Designing a nanobody against a MerR family transcriptional regulator

The target is a MerR family transcriptional regulator from Actinomycetes, possibly a single domain of it: MTIGQVAAQFGLPAHVLRHWESVGLLSPARAVADRRRYRHEDLVRVATIVALKRAGMSLPDIGAFLDTLHTPARKEVLRRNREEVTAKLAALQAALELIEAGLKCRHEDIATCPTYQARIEELVAST

The starting nanobody, numbered sequentially like the target: QVQLVESGGGLVQAGGSLRLSCAASGLTLSDYFTGWFRQAPGKEREFVAAITIRGYLIYADSVKGRFTISRDNSKNTQYLQMNSLKPEDTAVYYCAATEQDPRGYRVTKEYWGQGTQVTVSS

Predicted starting complex, target first:
Amino acid sequence: MTIGQVAAQFGLPAHVLRHWESVGLLSPARAVADRRRYRHEDLVRVATIVALKRAGMSLPDIGAFLDTLHTPARKEVLRRNREEVTAKLAALQAALELIEAGLKCRHEDIATCPTYQARIEELVAST
Amino acid sequence: QVQLVESGGGLVQAGGSLRLSCAASGLTLSDYFTGWFRQAPGKEREFVAAITIRGYLIYADSVKGRFTISRDNSKNTQYLQMNSLKPEDTAVYYCAATEQDPRGYRVTKEYWGQGTQVTVSS
């Protein structure tokens, strides 16, 4: 596949794929006239980067993850990433609970909603 | 043929500093995933620090903020600066390099040095 075809498939601008190559996250094969050719393993890698970006990982952390999966360092990187993803999941769950409390509240002013205020007090206490 | 040679180990008091060196021949370190591992007596070898092929730095949580990995490409040598050393850092430290396929998607071979002893007295 060409870079334009891959970009279209993943809903990405082609310059994003070029950027990921420039920072070393991608290394597509080169065809005749030095044109990029994306094969299946390149598509797997693009899909992985997209998924990890959507999970809130930075490009440096994604690069470290991809670089280490087959090395003796893989478990350390995986543990660190699990801890970070777990913390984000907990933060999102807390935010969702706050939103749900606000949606269920029938008070006209959120400041008087007991359920919403209880969730806010929990967040204040946990900091 | 590939050789990784560690140096700079020794005896140091807790709170002290050491700098380990790993000189490479038969490979260009900047083309490899390179790093440091350590093994204390009776324990499994554990990861310490690495530089990925793309230049990202990775540290074990136990050394983060105290150790710094670096590389001098003109000397084909990597370094581990170890500050605020603790008795728990006592181990044989190994330099390692991981060969990857031309695209960097797979590991094809691992190279290990002989190790250098670091002893931290309390």

All structures and binding effects described here are computed, not measured.

Variant 1. Binder F33, in CDR1, rests against target T68, T71 and A73. What follows from mutating F to W at position 33?

Result: The mutation is predicted to stabilize the complex and becomes the running best. W33 keeps those contacts, reaches target D67 and hydrogen-bonds to T68. The larger ring and its NH donor probably both help.

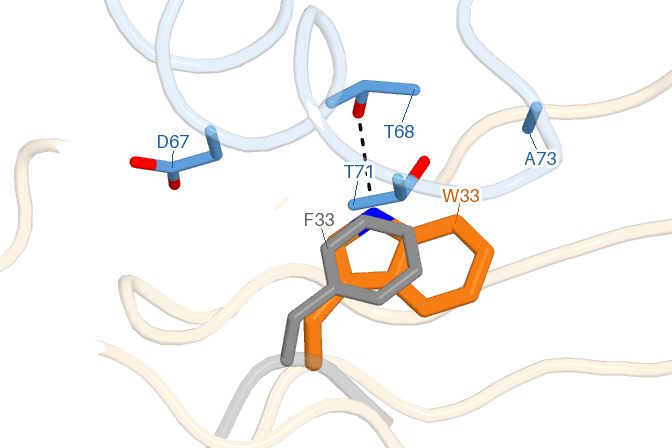
F to W at position 33 near target D67, T68, T71 and A73, with the old side chain gray, the new orange and the target blue. Dashes in these pictures mark polar contacts in a single prediction; a bond that most other predictions lack is treated as absent in the text.

Variant 2. In CDR3, binder R103 forms salt bridges with target E41 and D42 and hydrogen-bonds to the S27 backbone. How does R to K at position 103 compare?

Result: The change is predicted to be neutral, so the running best stands. Lysine preserves all three interactions, suggesting that either positive side chain serves this acidic patch.

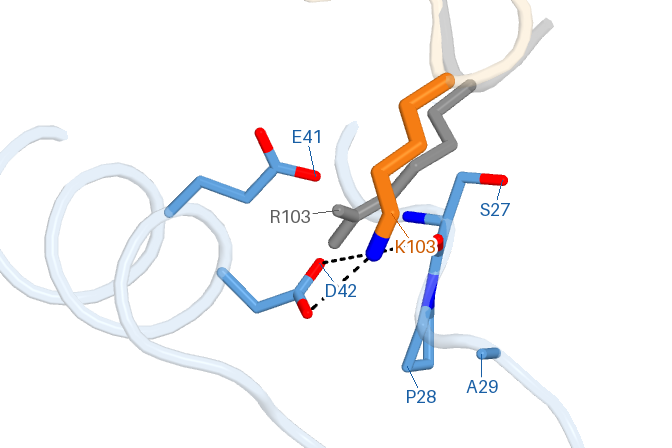
R to K at position 103 near target S27, E41 and D42.

Variant 3. Binder T52, in CDR2, touches and hydrogen-bonds to target D67. What happens with T to L at position 52?

Result: Leucine is predicted to be deleterious and is dropped. The binder cannot be placed reliably, so its contacts are unknown. Replacing a hydroxyl with hydrocarbon bulk plausibly leaves the aspartate short of a partner.

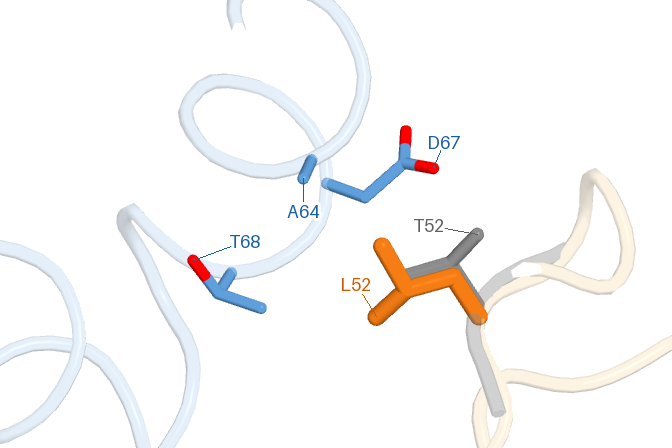
T to L at position 52 near target A64, D67 and T68.

Variant 4. Next along CDR2, binder I53 only grazes target D67. What does I to Q at position 53 do?

Result: It is predicted to be beneficial and joins W33 in the running best. Q53 lies more fully against D67, whose charge probably suits an amide better than a hydrocarbon.

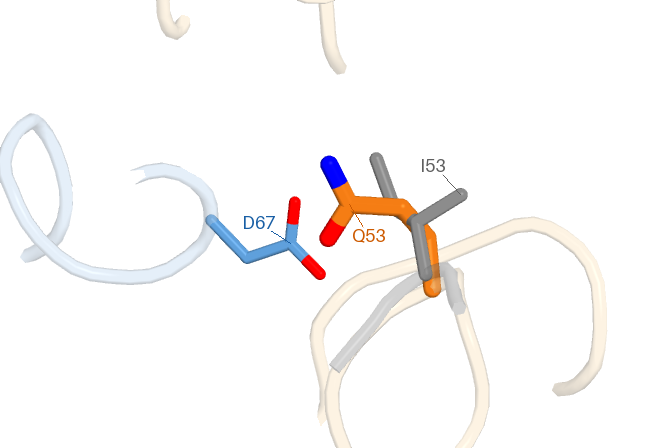
I to Q at position 53 beside target D67.

Variant 5. Binder Y56, in CDR2, covers target P60, G63 and A64, while binder E110, in CDR3, touches target P72. What comes of Y to R at position 56 with E to R at position 110?

Result: The pair is predicted to destabilize the complex severely and is discarded. No trustworthy binding arrangement emerges. The small, uncharged residues under Y56 seem a poor bed for arginine, but either mutation could be responsible.

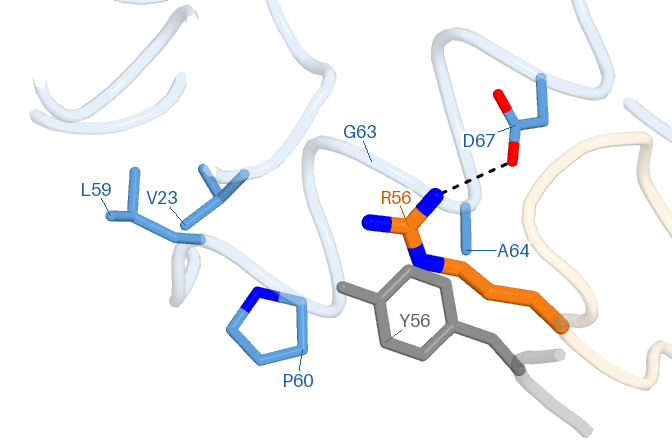
Y to R at position 56 near target P60, G63 and A64.

Variant 6. Binder R54, in CDR2, bonds to the target's G24 backbone and pairs with D67, but sits near the like-charged R45. Binder R103 still bridges to target E41 and D42. What about R to H at position 54 with R to K at position 103?

Result: Together they are predicted to stabilize the complex, and both enter the running best. H54 touches G24 and hydrogen-bonds to D67, while K103 keeps both salt bridges. Since lysine alone was neutral, relief of repulsion from R45 is a plausible explanation, though H54 is not tested separately.

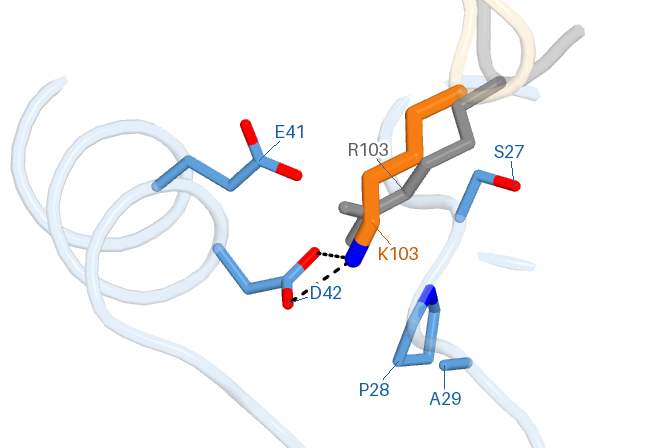
R to K at position 103 near target S27, E41 and D42.

Variant 7. In CDR3, binder G104 brushes target R45, and binder E110 rests on target P72. How does the design respond to G to Q at position 104 and E to W at position 110?

Result: The combination is predicted to be strongly deleterious and is set aside. W110 spans target T71 and P72, and Q104 skims target R39. Despite some new contacts elsewhere, binder W33 and Q53 lose their hydrogen bonds to target T68 and D67. Either added bulk or lost glycine flexibility may shift the fit.

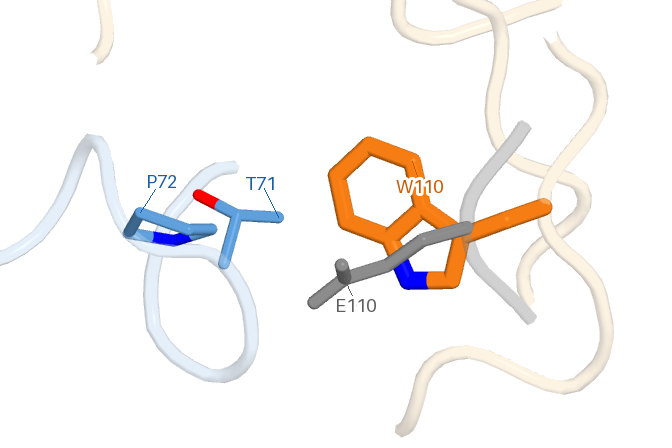
E to W at position 110 near target T71 and P72.

Variant 8. Binder T52 bonds to target D67. Binder Y105, in CDR3, lies against target L26, E41, D42 and R45, hydrogen-bonding to D42 and the S27 backbone. What is the effect of T to G at position 52 plus Y to N at position 105?

Result: A large destabilization is predicted, and neither is kept. G52 scarcely reaches D67, binder Q53 loses its hold there too, and N105 merely grazes target H70. Two polar anchors go at once, so their shares of the loss are unclear.

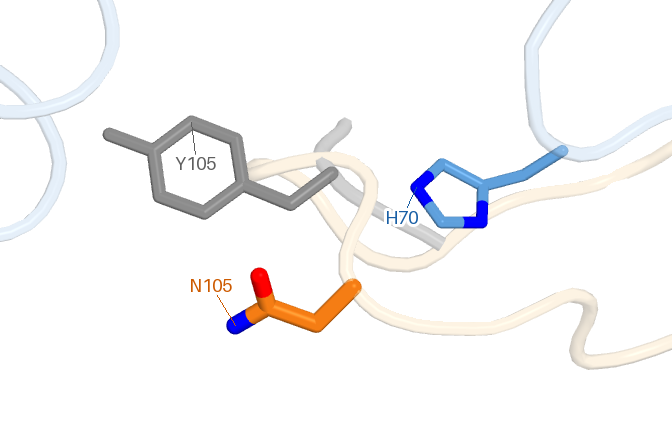
Y to N at position 105 with target H70, the old binder superimposed on the new pose.

Variant 9. Binder I58, in CDR2, contacts target A64 and T68, and binder E110 contacts target P72. Where do I to R at position 58 and E to Y at position 110 lead?

Result: They are predicted to destabilize the complex greatly, leaving the running best unchanged. Y110 keeps P72 and bonds to the target's H70 backbone, but R58 loses T68 and approaches target R80. Charge repulsion may contribute, though neither mutation is isolated.

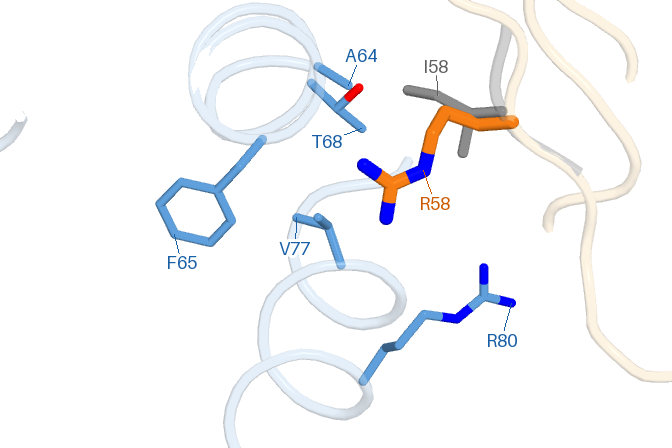
I to R at position 58 near target A64, T68 and R80.

Variant 10. Binder Y56 covers target P60, G63 and A64, binder K103 and Y105 engage target E41 and D42, and binder R106 skims target H70. What results from Y to L at position 56, K to R at position 103, Y to W at position 105 and R to Y at position 106?

Result: The set is predicted to be deleterious and is not adopted. L56 loses P60, R103 keeps the salt bridges but nears target R39, and Y106 hardly touches E41. W105 gives up the tyrosine's bonds to target S27 and D42. Losing the two original tyrosines may matter, but the four effects cannot be separated.

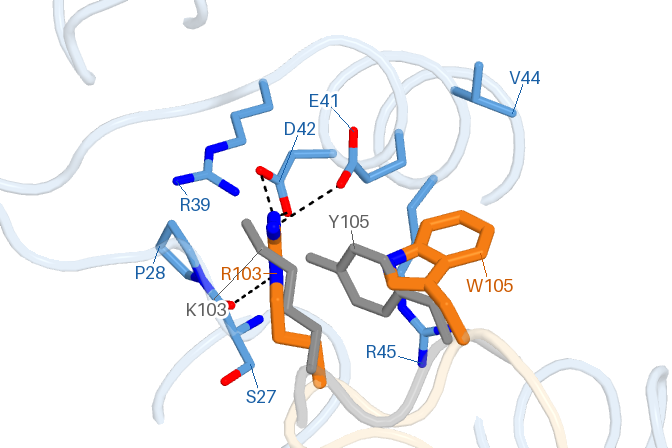
Y to W at position 105 and K to R at position 103 near target S27, R39, E41, D42 and R45.

Variant 11. Binder T52 bonds to target D67, and the backbone of binder Y59 to target R80. In CDR3, binder T98 touches target T71 and binder R106 skims target H70. Consider T to S at position 52, Y to I at position 59, T to L at position 98 and R to Y at position 106: how do they fare?

Result: This group is predicted to be beneficial, and all four pass into the running best. S52, I59 and L98 preserve their predecessors' contacts, while Y106 settles against H70. Binder Y56 gains a bond to the target's V23 backbone, and a few contacts elsewhere disappear. No single mutation can claim the gain.

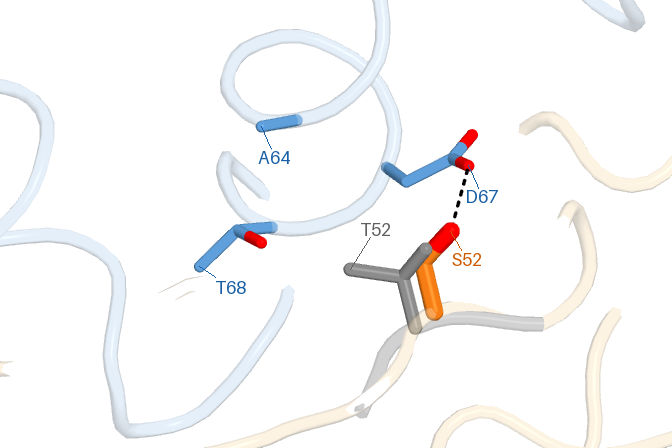
T to S at position 52 near target A64, D67 and T68.

Variant 12. Binder Y106 now lies against target H70. What does Y to E at position 106 bring?

Result: Glutamate is predicted to destabilize the complex, so tyrosine stays. E106 barely reaches H70, and neighboring binder Y105 loses packing against target L26 and S27. The ring probably supplies surface against the histidine and helps position the loop.

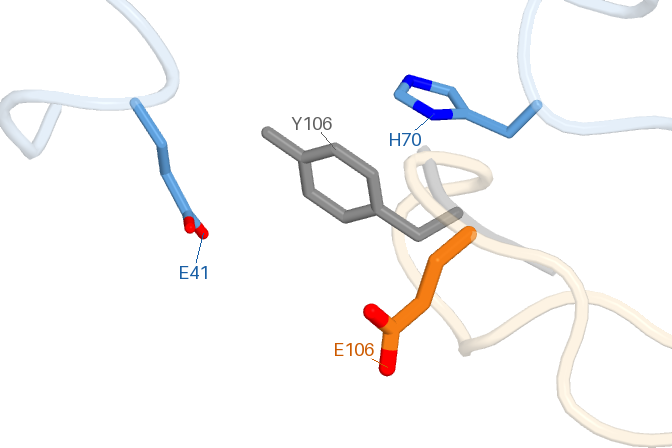
Y to E at position 106 near target E41 and H70.

Variant 13. Binder W33 spans target D67, T68, T71 and A73 and hydrogen-bonds to T68. What happens with W to M at position 33?

Result: Methionine is predicted to be highly deleterious and is rejected. It touches only T68 and T71, without the hydrogen bond. A flexible hydrophobic chain apparently cannot replace the broad ring.

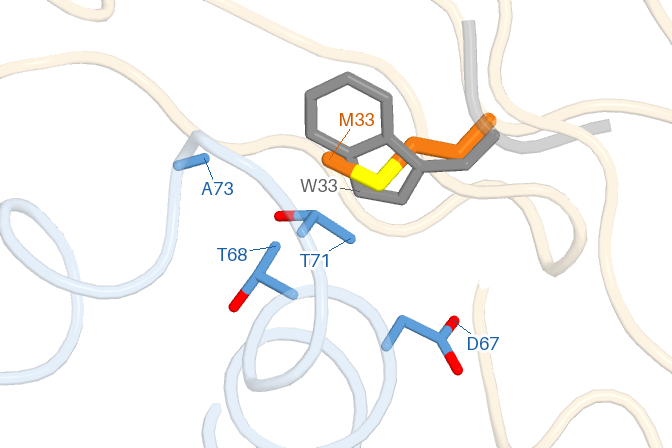
W to M at position 33 near target D67, T68, T71 and A73.

Variant 14. Binder W33 bonds to target T68, Y56 to the target's V23 backbone, and Y105 to target S27 and D42, while binder L98 touches target T71. What follows from W to A at position 33, Y to F at position 56, L to W at position 98 and Y to L at position 105?

Result: The four are predicted to destabilize the complex sharply, and none is retained. A33 hardly meets the target, F56 keeps its packing but loses the V23 bond, and L105 has only a backbone bond to target H70. W98 adds target P72, which seemingly cannot offset these losses.

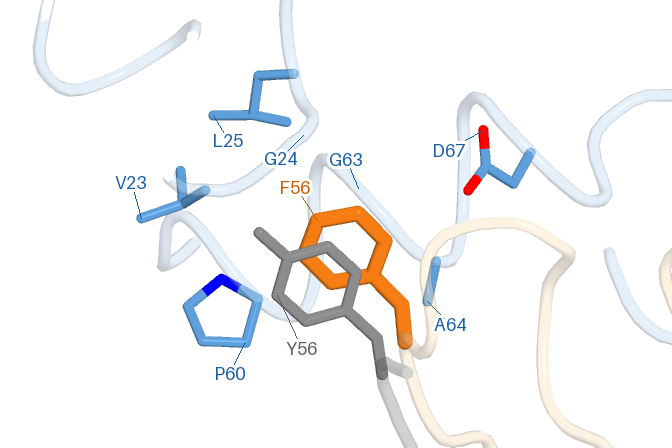
Y to F at position 56 near target V23, L25, P60, G63 and A64.

Variant 15. Binder Y105 contacts target L26, S27, E41, D42 and R45. What does Y to L at position 105 do alone?

Result: It is predicted to be deleterious and is not kept. Again only a backbone bond to target H70 forms, suggesting that this site needs the ring and hydroxyl. The loss is smaller than in variant 14, implying that the other mutations there carry a combined cost.

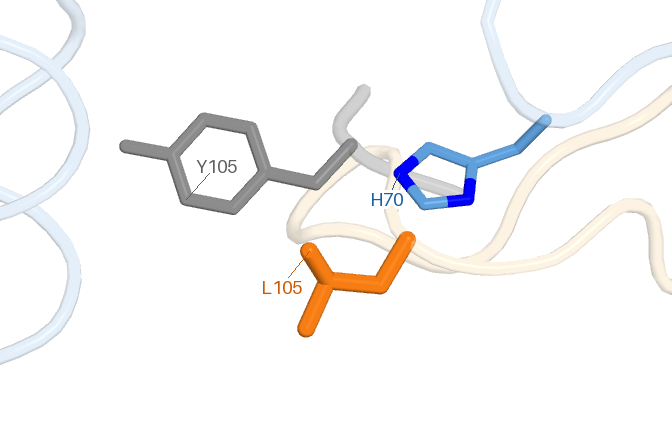
Y to L at position 105 with target H70, the old binder superimposed on the new pose.

The best design overall is variant 11, carrying W33, S52, Q53, H54, I59, L98, K103 and Y106. It is predicted to bind far better than the starting nanobody, with moderate confidence in the modelled interface.

Its sequence: QVQLVESGGGLVQAGGSLRLSCAASGLTLSDYWTGWFRQAPGKEREFVAAISQHGYLIIADSVKGRFTISRDNSKNTQYLQMNSLKPEDTAVYYCAALEQDPKGYYVTKEYWGQGTQVTVSS

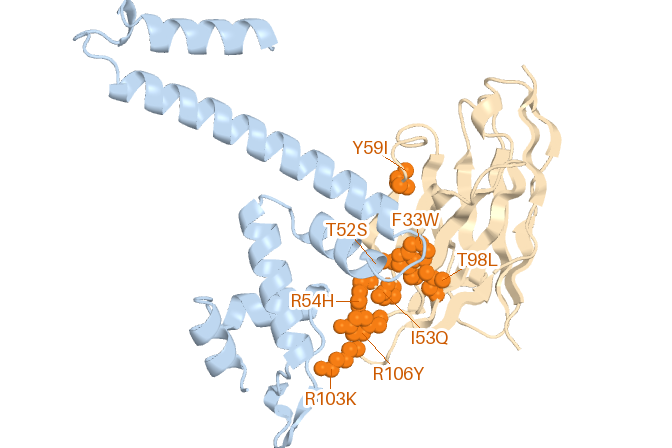
The final complex, target pale blue and binder pale orange, with side chains that differ from the start as orange spheres.

The predictions favor tryptophan at binder position 33, covering the target from D67 to A73 and bonding to T68. Around target D67 they favor polar partners: a small hydroxyl side chain at binder position 52, glutamine at 53 and probably histidine at 54. At target E41 and D42, they favor lysine or arginine at binder position 103, with tyrosine at 105 supplying packing and hydrogen bonds. Tyrosine also suits binder position 106, against target H70, and appears to suit 56, over target P60, G63 and A64.

They disfavor leucine at binder positions 52 and 105, methionine at 33 and glutamate at 106. Arginine at 56 or 58, glutamine at 104 and large residues at 110 also look risky, although that evidence comes only from combined mutations.